# A nanobody against an Lrp/AsnC family regulator

The starting design was a 123-residue nanobody, modelled with all three CDR loops against a patch of helices and loops on an Lrp/AsnC family transcriptional regulator from the Stenosarchaea group. Every structure and binding outcome here was computed, and none was checked by experiment.

Target: MTVAYVLCVVSSGTEKETLDKLSQYDGVTDSFIVYGEYDIVLKIEVDSTDELRKFMTDVVRNIPAIERTTTLITI

Starting nanobody: QVQLQESGGGLVQPGGSLRLSCAASGDTFLIIQMGWYRQAPGHQRELVAVKAPKGEPEYTESVKGRFTISRDNARKMVYLQMNSLKPEDTAVYYCNAITGSYYGGREEKYAYWGQGTQVTVSS

The two are predicted to dock like this:
């Protein structure tokens, strides 16, 4: 079990649409629009860090509205 | 890639109950919807029930109030509780999963199916 929090900065005005896209995945167990330096926080629960990497490459990093991310993996 | 395996089918009398199970394996973290479809001889495969992680389940009209779809995400399972079964529910029931990924900035969706489990309702 790997639990990670992914903090996303998204294009202005795309927060709700982007949250809706990301929240549909079984791997995303919580998601929030937030105020501050970041716009979206995702809680991701997967079986391994390899699955986390695949989710990041196949989904998160290919969504054009997501301008940057910071990933915090729990220990 | 997602693999699906159904179980729980069988022969049951009208008015009886069955619970179908489907185990998902592989890239299950990419699943965005799971559901059940059925196909009777001489008919097209039809939707029975679907469930996305957020939102209410959707059912075909003929099963509303009798069938309940549920999910156990920790065990990677989807279930179909079938109550008050009728002869017209006789069919092969298929588990379905839809995955999503992005390629070139566009969402690509893929459907995966199990092998099917026979449900027969007869007196």
């Amino acid at each position: 079990m790997t639990v990670a929090y992914v903090l996303c900065v998204v294009s202005s005005g795309t927060e709700k649409e982007t949250l809706d896209k990301l929240s549909q995945y079984d791997g995303v167990t919580d998601s929030f629009i937030v105020y501050g330096e970041y716009d979206i926080v995702l809680k991701i629960e997967v079986d391994s860090t390899d699955e986390l990497r695949k989710f990041m490459t196949d989904v998160v990093r290919n969504i054009p509205a997501i301008e940057r991310t910071t990933t915090l993996i729990t220990i | 890639q997602v693999q699906l395996q159904e179980s729980g089918g069988g022969l049951v009398q009208p008015g009886g109950s069955l619970r179908l199970s489907c185990a998902a394996s592989g890239d299950t973290f990419l699943i965005i919807q799971m559901g059940w479809y059925r196909q009777a001889p001489g008919h097209q495969r039809e939707l029975v029930a679907v469930k996305a992680p957020k939102g209410e389940p959707e059912y075909t009209e003929s099963v509303k109030g009798r069938f309940t779809i549920s999910r156990d995400n920790a065990r990677k399972m989807v279930y179909l509780q079938m109550n008050s079964l009728k002869p017209e529910d006789t069919a092969v029931y298929y588990c379905n999963a839809i995955t999503g990924s992005y390629y070139g900035g566009r969402e690509e969706k893929y459907a995966y199916w199990g092998q099917g489990t026979q449900v027969t309702v007869s007196s």

Numbering ran sequentially along each chain, without an antibody scheme. CDR1 made backbone hydrogen bonds to target Asp26 and Gly27, CDR2 touched target Ser23 and Gln24, and CDR3 lay along target Asp58 to Ile63. Framework residues Arg71 and Lys76 formed salt bridges with target Asp26 and Asp47, respectively. Each mutant was compared with the parent sequence, the best design up to that point.

## 1. Positions 29 and 101

We began with alanine in place of Phe29 and arginine in place of Ser101. The phenylalanine had packed against target Val46, Glu51, Lys54 and Phe55, the serine against target Asp58. The model suggested higher affinity, and this became the parent sequence.

Ala29 kept a backbone bond to target Gly27, Arg101 still touched Asp58, and binder Leu30 settled against target Phe55. Removing the ring may have let CDR1 seat better, but neither mutation was tested alone.

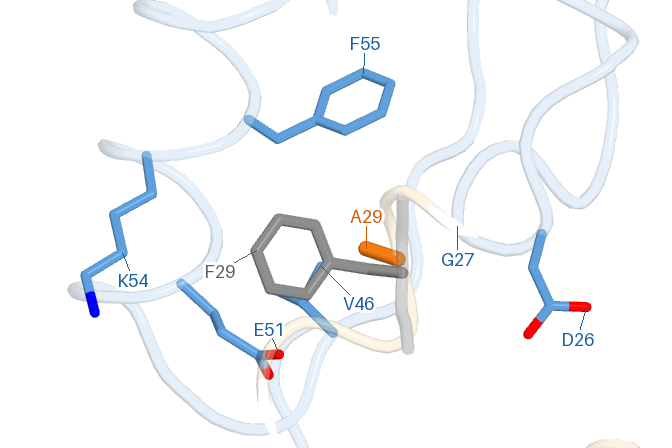
Alanine in place of Phe29 near target Val46 and Phe55, with the old side chain gray, the new orange and target residues blue. Throughout, dashed lines are the polar contacts of just the one model drawn; the discussion ignores those that don't recur across predictions.

## 2. Position 29

Next came leucine in place of Ala29, whose backbone bonded to target Gly27. Relative to the parent sequence, this was predicted to disfavor complex formation.

Leucine reached target Ile44, Val46, Glu51 and Phe55 but lost the backbone bond. Extra hydrophobic contact apparently did not repay that loss.

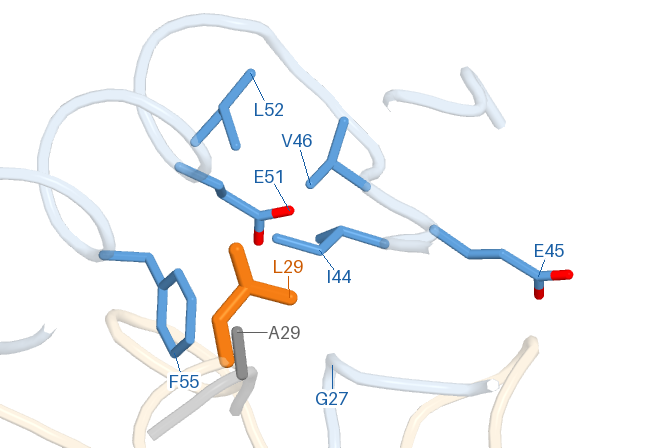
Leucine in place of Ala29, with target Gly27, Ile44, Val46 and Phe55.

## 3. Positions 102 and 107

This mutant had lysine in place of Tyr102 and glutamine in place of Glu107. The tyrosine had rested on target Val59, Asn62 and Ile63, while the glutamate hydrogen-bonded to target Gln24. Afterward, predicted affinity was far lower.

Lys102 retained the backbone bonds but lost Val59 and brought positive charge near target Lys21. Gln107 only grazed target Gln24 and Tyr25. Either mutation could have been responsible.

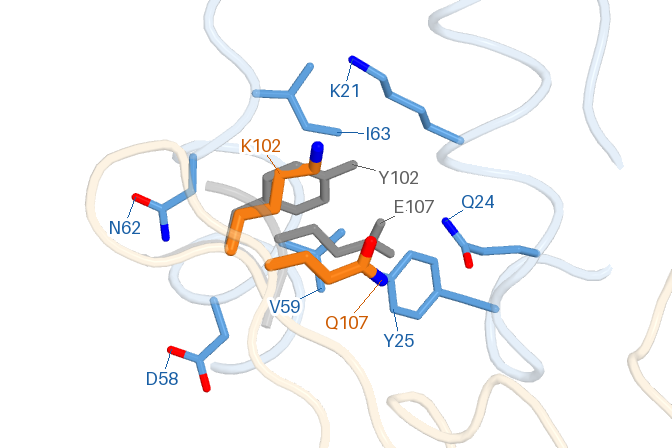
Lysine in place of Tyr102 and glutamine in place of Glu107, with target Lys21, Gln24 and Val59.

## 4. Positions 29 and 31

Here we had glycine in place of Ala29 and leucine in place of Ile31, residues whose backbones bonded to target Gly27 and Asp26, respectively. With both present, modelled binding appeared greatly diminished.

No reliable pose emerged. A looser or reshaped CDR1 was plausible, but there were no contacts to confirm it.

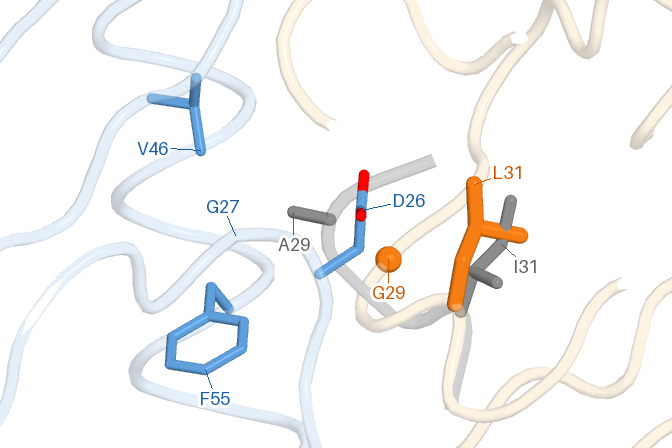
Glycine in place of Ala29 and leucine in place of Ile31, overlaid on the earlier pose near target Asp26 and Gly27.

## 5. Position 27

Tyrosine went in place of Asp27, which by then only brushed target Glu51 and Lys54. The computed outcome was a gain, and the mutation was carried forward.

Tyr27 lay against both residues and hydrogen-bonded to target Asp50. A broad ring with a polar tip probably suited this helix, whose charged side chains also offered carbon stems for packing.

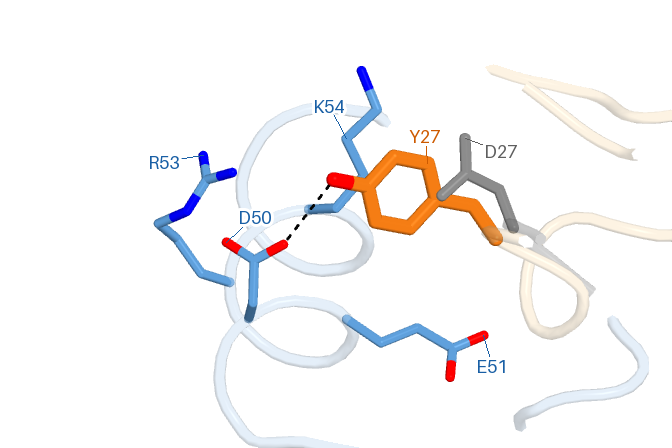
Tyrosine in place of Asp27, with target Asp50, Glu51 and Lys54.

## 6. Position 32

This mutant carried valine in place of Ile32, which leaned on target Gln24 and Tyr25. Predicted binding was about level with the parent sequence, which was retained.

Valine touched the same residues, suggesting that isoleucine's extra carbon contributed little.

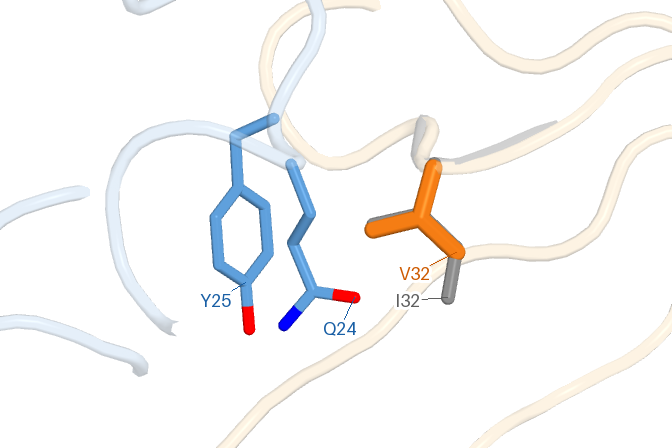
Valine in place of Ile32, with target Gln24 and Tyr25.

## 7. Position 31

Asparagine went in place of Ile31, which both packed against target Asp26 and bonded to its backbone. The model suggested much lower affinity than before.

The nanobody could not be placed with confidence, so contacts offered no explanation. Perhaps the branched, nonpolar isoleucine had helped hold the loop in shape.

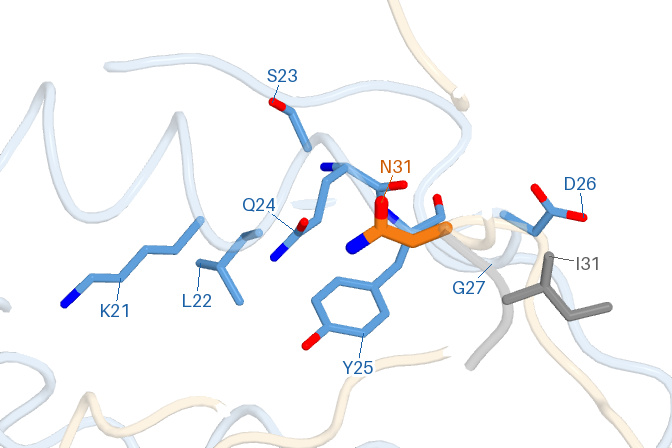
Asparagine in place of Ile31, overlaid on the earlier pose near target Tyr25 and Asp26.

## 8. Position 27

Then came glycine in place of Tyr27, removing the side chain that met target Asp50, Glu51 and Lys54. In the model, this seemed to disfavor complex formation.

The glycine's backbone bonded to target Glu51, and new contacts appeared elsewhere, including binder Thr28 with target Asp47. However, binder Ala29 lost its bond to target Gly27. The rearrangement apparently could not replace the tyrosine.

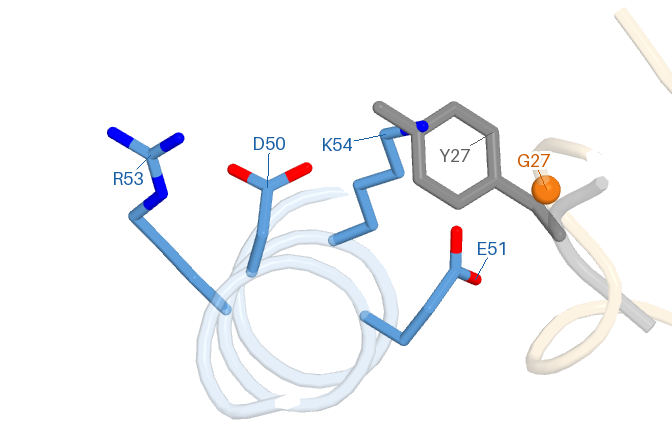
Glycine in place of Tyr27, with target Asp50, Glu51 and Lys54.

## 9. Position 29

Glycine in place of Ala29 now came alone. Alanine had touched target Glu51 and made backbone bonds to it and to target Gly27. After the mutation, computed affinity was lower.

Only the Gly27 bond survived, and binder Tyr27 traded target Asp50 for bonds further along the helix. With leucine also unfavorable, alanine's methyl seemed enough to steady the loop without crowding it.

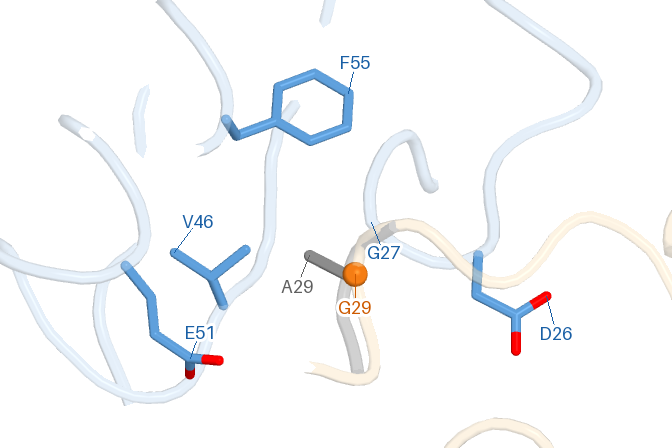
Glycine in place of Ala29, with target Gly27, Glu51 and Phe55.

## 10. Position 27

This mutant put glutamate in place of Tyr27, the hydrogen-bond partner of target Asp50. Against the parent sequence, the predicted outcome was a loss.

Glu27 formed a salt bridge with target Lys54, as did binder Arg101 with target Asp58, but binder Thr28 and Ala29 let go of target Glu51. Exposed charge pairs were probably worth less than a closely seated loop.

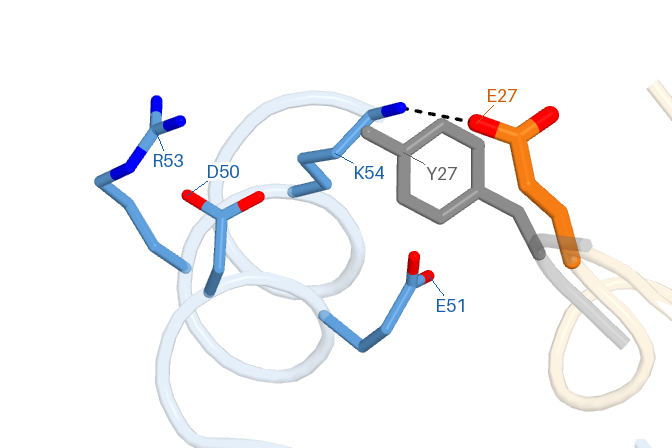
Glutamate in place of Tyr27, with target Asp50, Glu51 and Lys54.

## 11. Position 53

In CDR2, serine went in place of Pro53, which at this stage rested against target Asp26. The prediction was a gain in binding, and this became the parent sequence.

Serine kept the contact and added a hydrogen bond to Asp26. Unlike proline, it could donate such a bond, which likely explained the benefit.

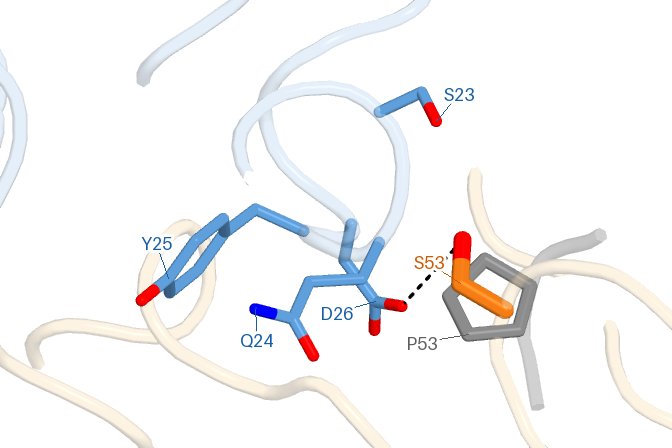
Serine in place of Pro53, with target Gln24 and Asp26.

## 12. Position 27

Next was isoleucine in place of Tyr27, which still engaged target Asp50, Glu51 and Lys54. The model put affinity far below that of the parent sequence.

Isoleucine touched the latter two but offered Asp50 no hydrogen bond, and binder Leu30 lost contact with target Lys54. Nonpolar bulk alone seemed insufficient.

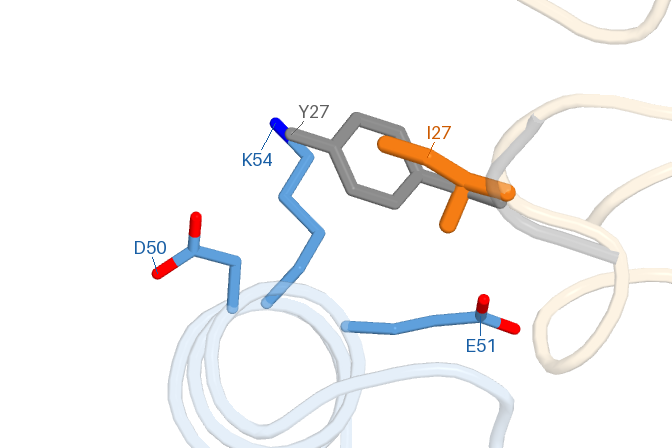
Isoleucine in place of Tyr27, with target Asp50, Glu51 and Lys54.

## 13. Position 101

Lysine went in place of Arg101, which lay against target Asp58. Modelled complex formation seemed essentially unaffected, and arginine stayed.

Lysine kept that contact but approached the like-charged target Lys54, while the backbone of binder Gly100 bonded to target Tyr25. These effects may have been small or offsetting.

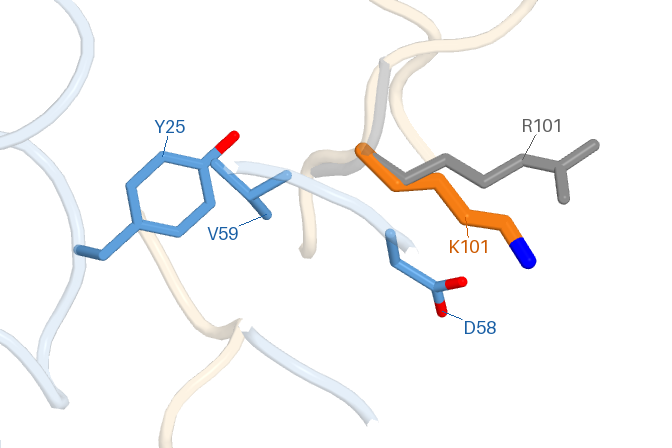
Lysine in place of Arg101, with target Tyr25, Asp58 and Val59.

## 14. Position 27

Phenylalanine in place of Tyr27 removed just the hydroxyl from the residue that bonded to target Asp50. Afterward, predicted affinity was much lower.

Phe27 found no lasting contact, and binder Thr28 and Ala29 lost their backbone bonds to the target. New contacts, including binder Lys76 with target Glu51, pointed to a shifted pose. The hydroxyl had probably anchored both ring and loop.

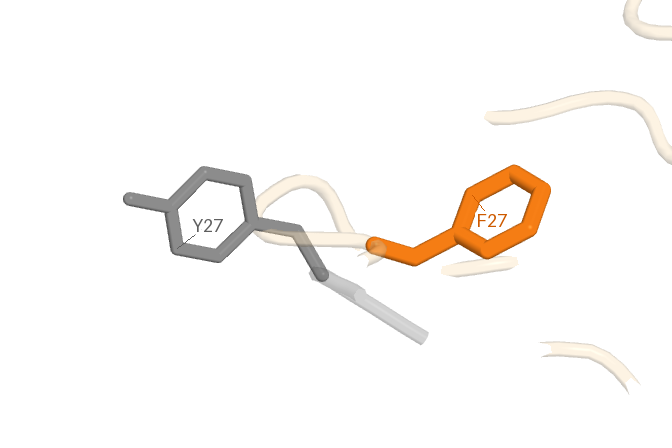
Phenylalanine in place of Tyr27, with the old binder overlaid on the new pose and no target residue near enough to draw.

## 15. Positions 29 and 31

This mutant combined histidine in place of Ala29 with tyrosine in place of Ile31. Alanine had contacted target Gly27 and Glu51, and isoleucine target Asp26. With the pair present, computed binding appeared sharply diminished.

Tyr31 preserved the Asp26 contacts. His29 left Gly27 and hydrogen-bonded to target Glu51 and Asp58, while binder Tyr27 lost target Asp50 and Glu51. Bulk at position 29 may have displaced the loop, though the mutations were not separated.

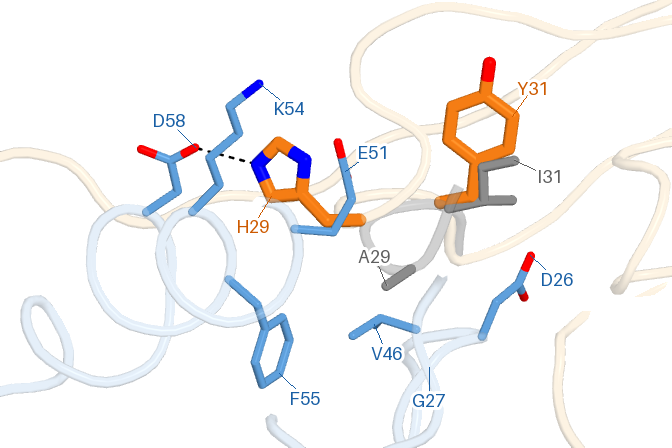
Histidine in place of Ala29 and tyrosine in place of Ile31, with target Asp26, Glu51 and Asp58.

## 16. Position 102

Arginine went in place of Tyr102, which packed against target Lys21, Val59, Asn62 and Ile63. The predicted outcome was a large loss.

There was no dependable pose to inspect. As with the earlier lysine, a positive charge may have been ill suited to a partly hydrophobic patch beside Lys21.

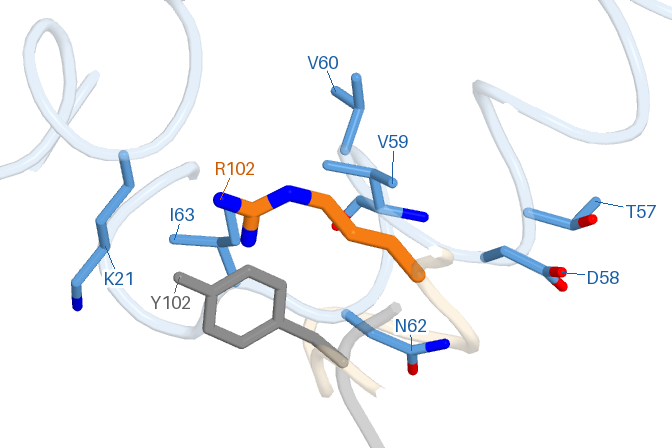
Arginine in place of Tyr102, overlaid on the earlier pose near target Lys21, Val59 and Ile63.

## What the predictions favored

The best design was mutant 11, carrying Tyr27, Ala29, Ser53 and Arg101. It had a confidently modelled interface and was predicted to bind far better than the start.

Final nanobody: QVQLQESGGGLVQPGGSLRLSCAASGYTALIIQMGWYRQAPGHQRELVAVKASKGEPEYTESVKGRFTISRDNARKMVYLQMNSLKPEDTAVYYCNAITGRYYGGREEKYAYWGQGTQVTVSS

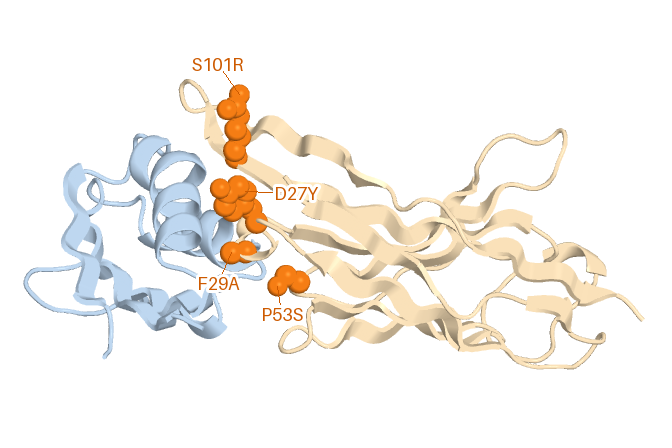
The final complex, with the target pale blue, the binder pale orange and the side chains that differ from the start as orange spheres.

The predictions favored a CDR1 whose backbone bonded to target Asp26, Gly27 and Glu51. That went with tyrosine at binder position 27 reaching target Asp50, a small alanine at 29, and isoleucine retained at 31. Elsewhere on the binder, they favored a small hydrogen-bond donor at 53 and tyrosine at 102, against target Val59 and Ile63. Position 32 accepted isoleucine or valine, and 101 arginine or lysine. The framework salt bridges persisted but were never probed.

The models argued against every tested substitute for binder Tyr27, glycine or bulk at 29, asparagine at 31, and positive charge at 102. Extra contacts, even salt bridges, did not improve predicted binding when CDR1 gave up backbone bonds along the way.